# Side-chain changes in a minibinder directed at a Methanospirillum response regulator

Target sequence: MSGILIVDDNPLQLNQLKSILNEAGYPVIGAASSGTEAVKLLRSIHPSLITLDIVMPDMNGLDLLRSIRAAYPSIPVMVCSSFGHEVVADLARRSGAFAFFPKPYPTLRLLQEVERMIGPPKNQVPDLS

Starting binder sequence: MSDLEEIVMRMADEGESPESILSDFLRYMSDNDSLSDEERDELVYRLLDILNRIKRRERRRQQ

The predicted pose of the binder on its target:
């Protein structure tokens, strides 16, 4: 199943992002509240994009990012963080992230980044550009 | 550098959130140009690792 996996330990933020993506036509095929749960889901689902929070209770999100990129090099990872500092963004990119997106989610900019990484949503008019 | 974890854990014990702690230290590192890229990366990695342990501790207290 193609779609987006969200990894975020904050249930309010996880549900908020899920709503934004689903309403735009991007299916959210998995949601993990921890790095351990994300690894478990990746054994059974094949997302086209992973959104990943870097501060989680069970593991360092940068370690998870590196592990995902090593095991699933075809899946882009967007790091989402409450910290909009370039030092964090640069480190995430050097660790394998395709994009860094600060929280809170300005809906238009978030969806532009998702479209840039995986193309337009399949349940809408196809983008041939 | 060896005192970083002690300082961060004290801030958390005094009630400062993980997000606030990270923001304070990132602002400091952004203002300090004497650090090499490798030194900045190591500090950020260590901060995130400490904050992960703080979040784990908080989750255990809620069980």

The target is a two-component system response regulator from Methanospirillum, possibly a single domain of it, and the binder is a helical protein of 63 residues. The target site comprises Leu62, Asp63, Val87, Val88, Leu91 and Arg94 in helices, and Asp9, the stretch from Ile54 to Asn60, Ser82, Phe83 and His85 in loops.

All structures and binding changes described here come from computational prediction, not from measurement. Every mutation is in the binder, and each mutant is built from and compared with the working design, the best one so far. At the outset this is the starting sequence, which the model cannot place reliably on the target.

## L48I

The L48I mutant is predicted to bind far better and becomes the working design. The complex now has a defined arrangement, with Ile48 of the binder's third helix resting against the target's Ile54, Asn60, Leu62 and Phe83. This largely nonpolar patch suits an aliphatic side chain, but leucine is one too, and without a reliable starting complex the size of the gain is unexplained.

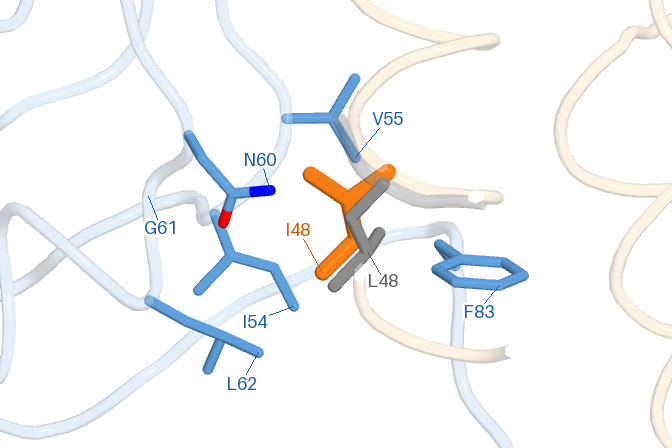
L48I, with the old side chain in gray, the new one in orange and target residues, including Ile54, Asn60, Leu62 and Phe83, in blue. Dashes in these pictures mark polar contacts in a single prediction; the discussion ignores those that don't recur across predictions.

## L22M + N52V

The net prediction for L22M + N52V is improved binding, and both mutations are carried forward. In the second helix, Leu22 only grazes the target's Phe83, whereas the flexible Met22 reaches Phe83, His85 and Val88. In the third, Asn52 hydrogen-bonds to the target backbone at Met56 and Met59, while Val52 instead nestles against Val55, Met59 and Asn60.

Elsewhere, the binder's Pro18 meets the target's Phe83, and Glu19 and Ser23 gain hydrogen bonds to Ser82 and His85, respectively. The binder's Leu26, Arg27 and Val44 lose their respective contacts with Phe83, His85 and Val88. Better nonpolar packing may underlie the gain, but neither mutation can be credited alone.

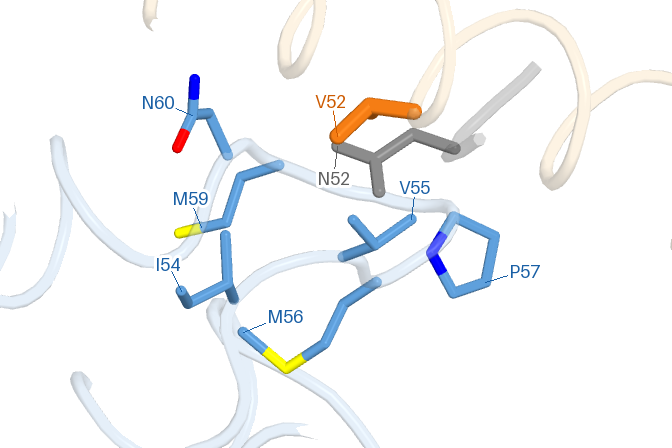
N52V beside the target's loop from Ile54 to Asn60.

## S23T + D49L

S23T + D49L is predicted to bind worse and is set aside. Thr23 preserves the serine's hydrogen bond to the target's His85. In the third helix, Leu49 still touches the target's Asn60 but cannot hydrogen-bond to it as Asp49 does. That loss is the likelier cause, even though it also removes a negative charge from near the target's Asp63.

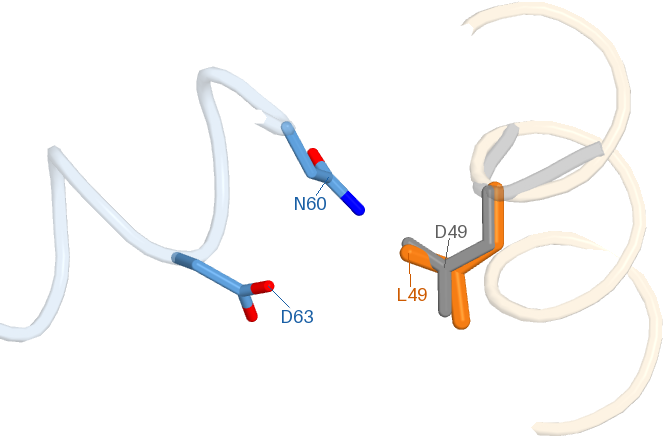
D49L with the target's Asn60 and Asp63.

## R59L

Predicted affinity is essentially unaltered by R59L, so the arginine stays. Near the end of the third helix, Arg59 forms a salt bridge with the target's Asp9 and lies against Pro57. Leucine keeps only the proline contact, and the binder's Lys55 loses touch with the target's Met56. The salt bridge appears dispensable, perhaps because water competes for such ion pairs.

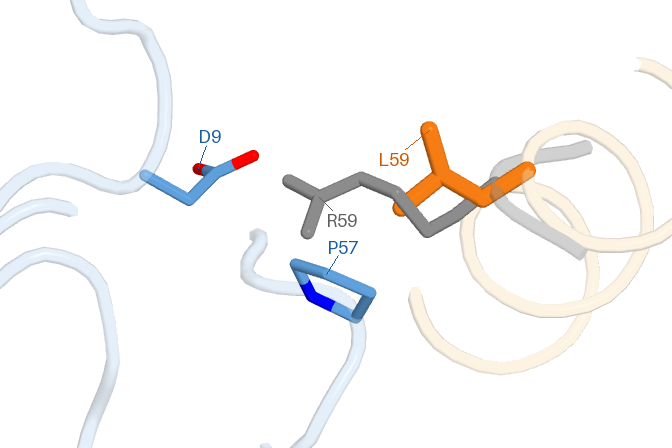
R59L with the target's Asp9 and Pro57.

## Y45H + I48L + R59L

The Y45H + I48L + R59L mutant shows no clear predicted gain or loss and is not adopted. In the third helix, His45 keeps the tyrosine's hydrogen bond to the target's Asp63 but gives up its packing against Leu62, Asp63 and Arg66. Leu48 touches the target's Ile54, as isoleucine does here, and adds Leu62. Leu59 again forfeits the salt bridge. Restoring the original leucine at 48 is therefore tolerated in this company, which argues against a strict need for isoleucine.

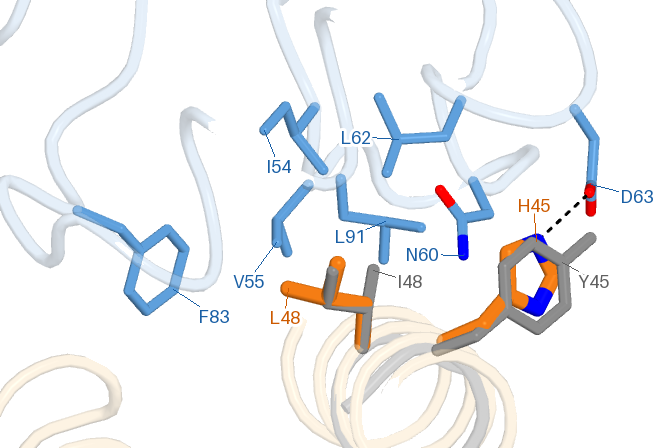
Y45H and I48L near target residues including Ile54, Leu62 and Asp63.

## V44E

The predicted result of V44E is far poorer binding, and the mutation is rejected. Val44, in the third helix, sits against the target's Leu91, close to Val87 and Val88. With glutamate there, the model no longer finds a dependable placement for the binder. The likely reason is that a carboxylate must shed water to occupy this hydrophobic surface and gains little in return.

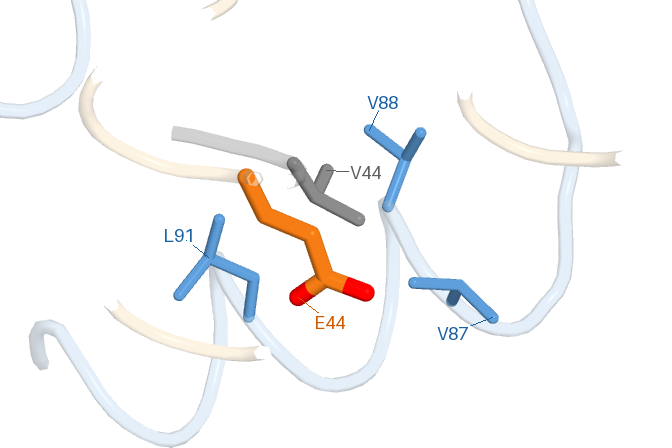
V44E with the target's Val87, Val88 and Leu91.

## S23A

For S23A, the prediction is no real difference, and serine is retained. Alanine lacks the hydroxyl that hydrogen-bonds to the target's His85 and only brushes that residue. The bond appears to contribute little.

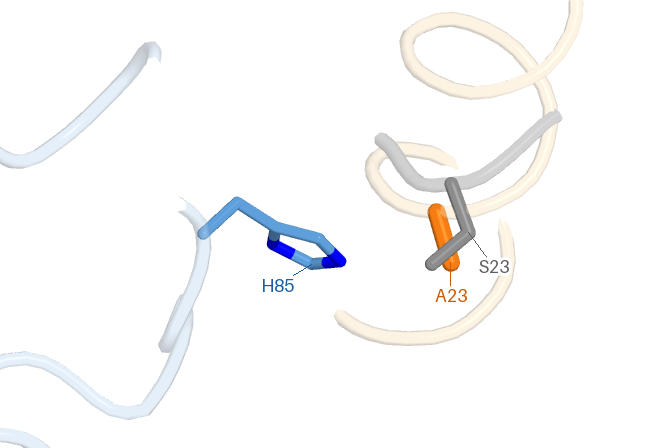
S23A beside the target's His85.

## V44K + L51A

Predicted affinity is severely compromised by V44K + L51A, and neither mutation is kept. Lys44 exchanges the valine's contact with the target's Leu91 for one with Val87 and brings a positive charge close to Arg94. Further along the third helix, Ala51 still meets the target's Val55 but, unlike leucine, falls short of Phe83.

The binder's Met22 also loses the target's His85 and Val88, and Ser23 loses its hydrogen bond, although Ile48 gains contact with the target's Asn60. A second poor result with a charge at 44 suggests a need for a nonpolar residue, but the smaller side chain at 51 may share the blame.

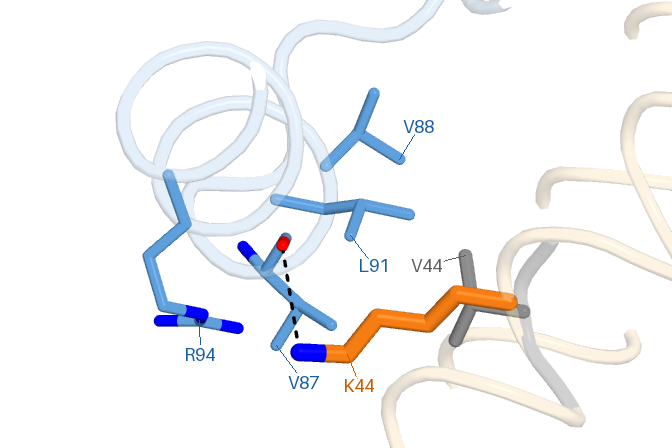
V44K with the target's Val87, Val88, Leu91 and Arg94.

## D49E

The D49E mutant is predicted to bind about as well as the working design, which keeps aspartate. Glutamate preserves both the hydrogen bond to the target's Asn60 and the like charge near Asp63. The position seems to accept an extra methylene when the carboxylate remains.

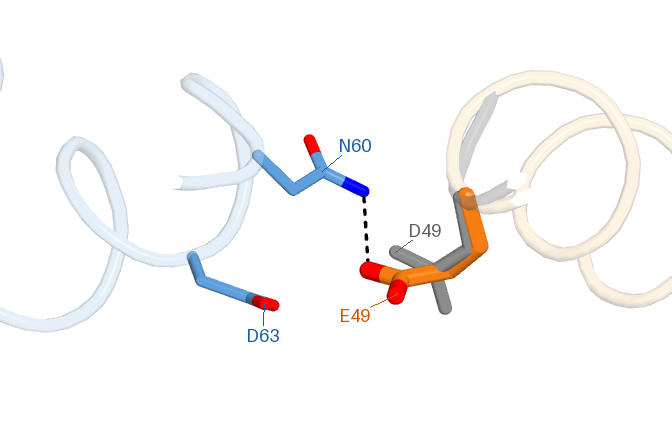
D49E with the target's Asn60 and Asp63.

## D3R + L26V + Y45H

Taken together, D3R + L26V + Y45H improve predicted binding, and all three enter the working design. Position 3, in the first helix, has no persistent target contact with either residue. Val26, in the second helix, touches the target's His85 and Val87 just as leucine does. His45 again keeps the hydrogen bond to the target's Asp63 while giving up the tyrosine's broader packing.

The new contacts arise elsewhere: the binder's Val44 reaches the target's Val87 and Val88, and Ile48 reaches Asn60. Smaller side chains at 26 and 45 may let the helices settle closer, but no mutant isolates any of the three mutations.

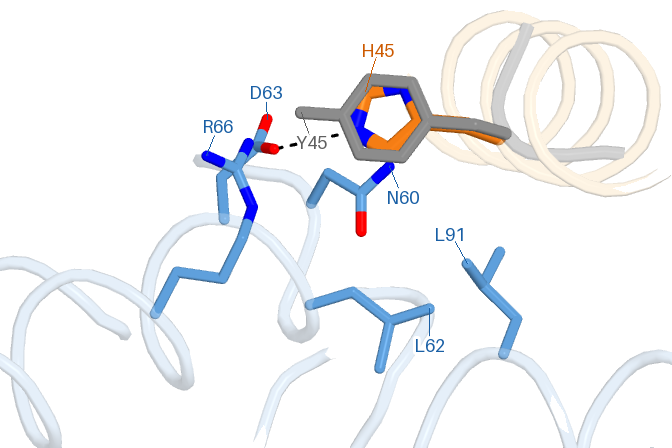
Y45H near target residues including Leu62, Asp63 and Arg66.

## D49A

D49A is judged worse in predicted binding and is discarded. Alanine loses the hydrogen bond to the target's Asn60 and scarcely reaches it, and the binder's Ile48 loses contact with Asn60 too. Since glutamate is tolerated here, this single mutation suggests that the hydrogen bond is worth more than relief from repulsion by the target's Asp63.

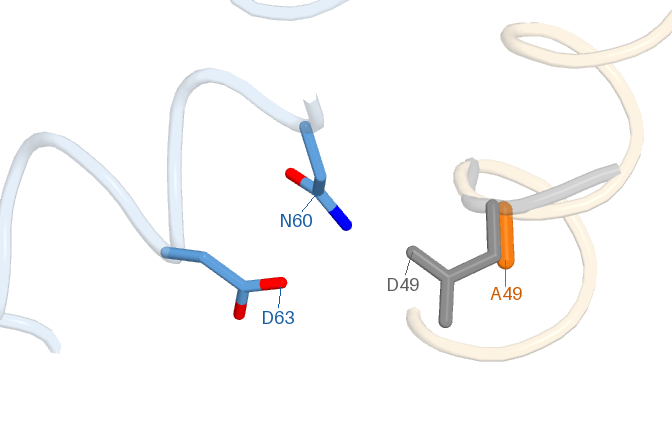
D49A with the target's Asn60 and Asp63.

## S23D

Expected affinity is about the same with S23D, and the working design stands. Aspartate hydrogen-bonds to the target's His85, as serine does. With alanine also tolerated, position 23 appears permissive.

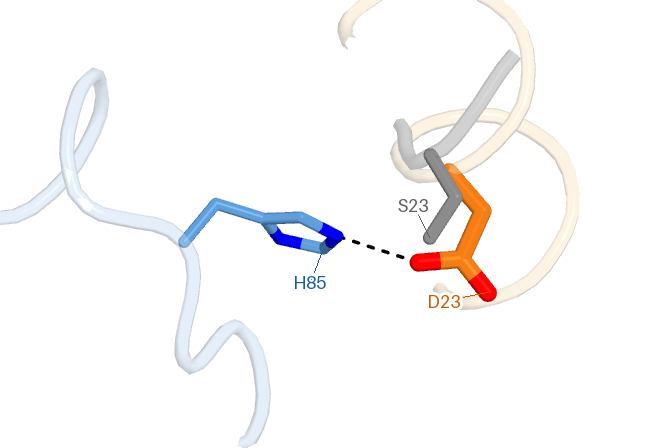
S23D beside the target's His85.

## S2P + P18E

The S2P + P18E mutant brings no evident predicted gain or loss and is not taken forward. Position 2, in a loop, makes no lasting target contact before or after. In the second helix, Glu18 keeps the proline's contact with the target's Phe83 and adds Val55. The binder's Glu19, however, loses its hydrogen bond to the target's Ser82 and its contact with Phe83, so these changes may cancel.

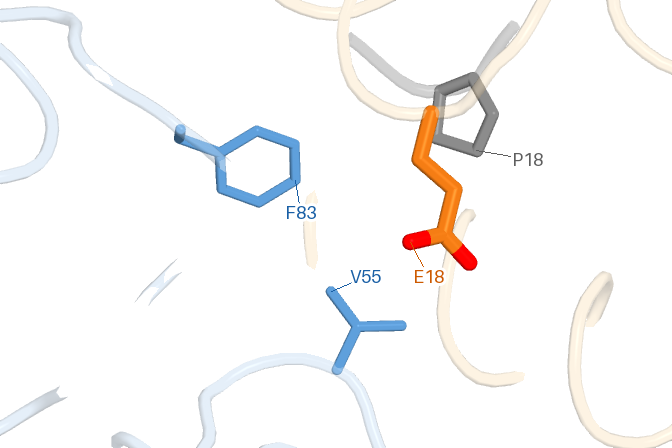
P18E with the target's Val55 and Phe83.

## R3D + P18E + R40V

On balance, R3D + P18E + R40V leave predicted binding unaffected, and none is retained. Restoring aspartate at 3 creates no stable target contact, and Glu18 again adds the target's Val55 as the binder's Glu19 loses Ser82 and Phe83. In the third helix, Val40 touches the target's Val87, whereas Arg40 has no regular partner. An extra hydrophobic contact evidently does not guarantee a better prediction.

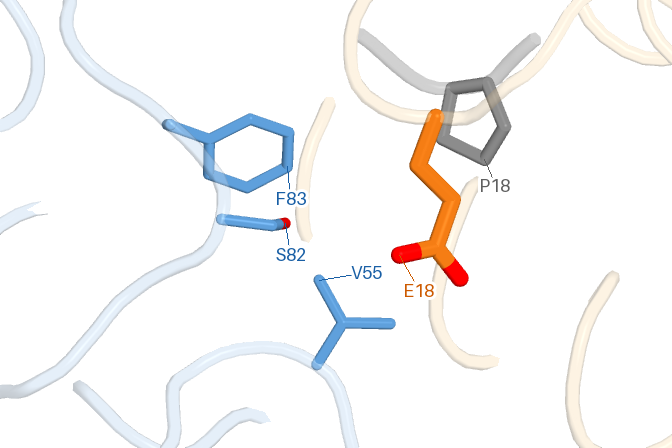
P18E with the target's Val55, Ser82 and Phe83.

## R10K + P18E + R40V

R10K + P18E + R40V make no appreciable difference to predicted binding, so the working design is unchanged. Neither arginine nor lysine at position 10, in the first helix, engages the target consistently. Glu18 and Val40 repeat their contacts, and Glu19 suffers the same losses. The recurrence suggests that glutamate at 18 displaces its neighbor at little net cost.

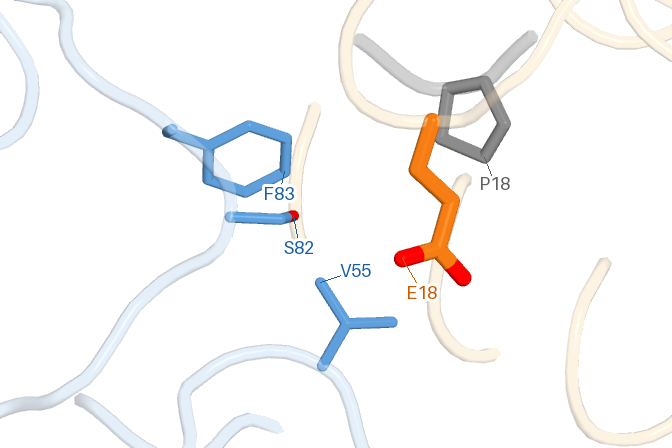
P18E near the target's Val55, Ser82 and Phe83.

## R56I

Predicted affinity declines with R56I, and the arginine is kept. Arg56, in the third helix, lies along the target's Pro57 and hydrogen-bonds to its backbone. Isoleucine preserves the nonpolar contact but has no side-chain donor, so the lost bond probably explains the decline.

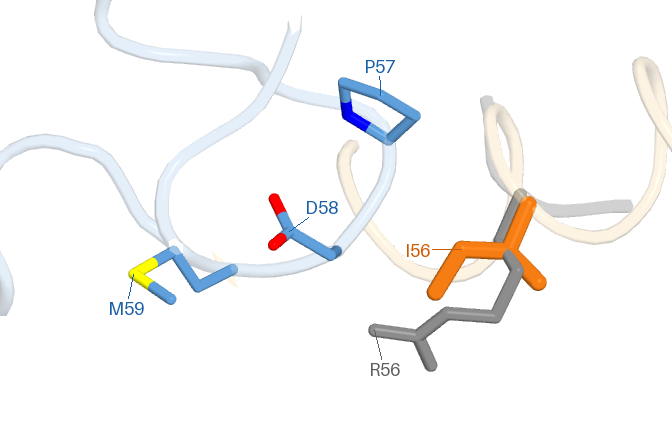
R56I with the target's Pro57, Asp58 and Met59.

## P18D + I48M + D49Y

The P18D + I48M + D49Y mutant is predicted to bind far worse and is dropped. Asp18 still touches the target's Phe83, and Met48 keeps Ile54 while trading Asn60 for Leu62. Tyr49 loses the hydrogen bond to the target's Asn60 and hardly meets it. The binder's Glu19 loses the target's Ser82 and Phe83, and Val44 loses Val88, although Val52 gains Met56. Losing the Asn60 bond fits the earlier results at 49, but the large decline cannot be assigned to one mutation.

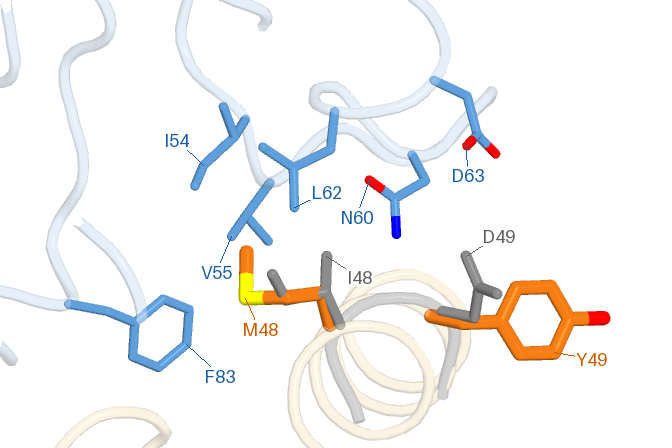
I48M and D49Y near target residues including Ile54, Asn60, Leu62 and Asp63.

## The resulting design and the preferences of the site

The best design overall carries D3R + L22M + L26V + Y45H + L48I + N52V. It has a confidently modelled interface and is predicted to bind far better than the starting sequence.

Final binder sequence: MSRLEEIVMRMADEGESPESIMSDFVRYMSDNDSLSDEERDELVHRLIDILVRIKRRERRRQQ

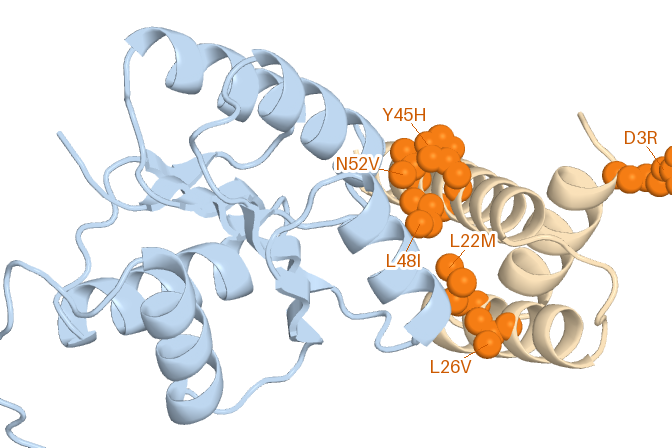
The whole final complex, with the target in pale blue, the binder in pale orange and side chains that differ from the start as orange spheres.

The predictions favor a nonpolar face spread across the binder's second and third helices. Met22 and Val26 cover the target surface around Phe83, His85, Val87 and Val88, while Val44 meets Val87, Val88 and Leu91. The binder's Ile48, Leu51 and Val52 lie against the target's Ile54 to Asn60 loop and Phe83, and leucine can also serve at 48 in at least one combination.

Among polar contacts, the best supported are a carboxylate at binder position 49 for the target's Asn60 and an arginine at 56 for the backbone of Pro57. The binder's His45 bonds to the target's Asp63, and Asp41 and Lys55 form salt bridges with Arg94 and Asp9, respectively, although the value of these contacts is not isolated. Binder positions 23 and 59 are more forgiving, and changes at 18 and 40 bring no net predicted benefit in the combinations tried.

Above all, the predictions argue against a charge at binder position 44, and against replacing the hydrogen-bonding side chains at 49 and 56 with nonpolar ones.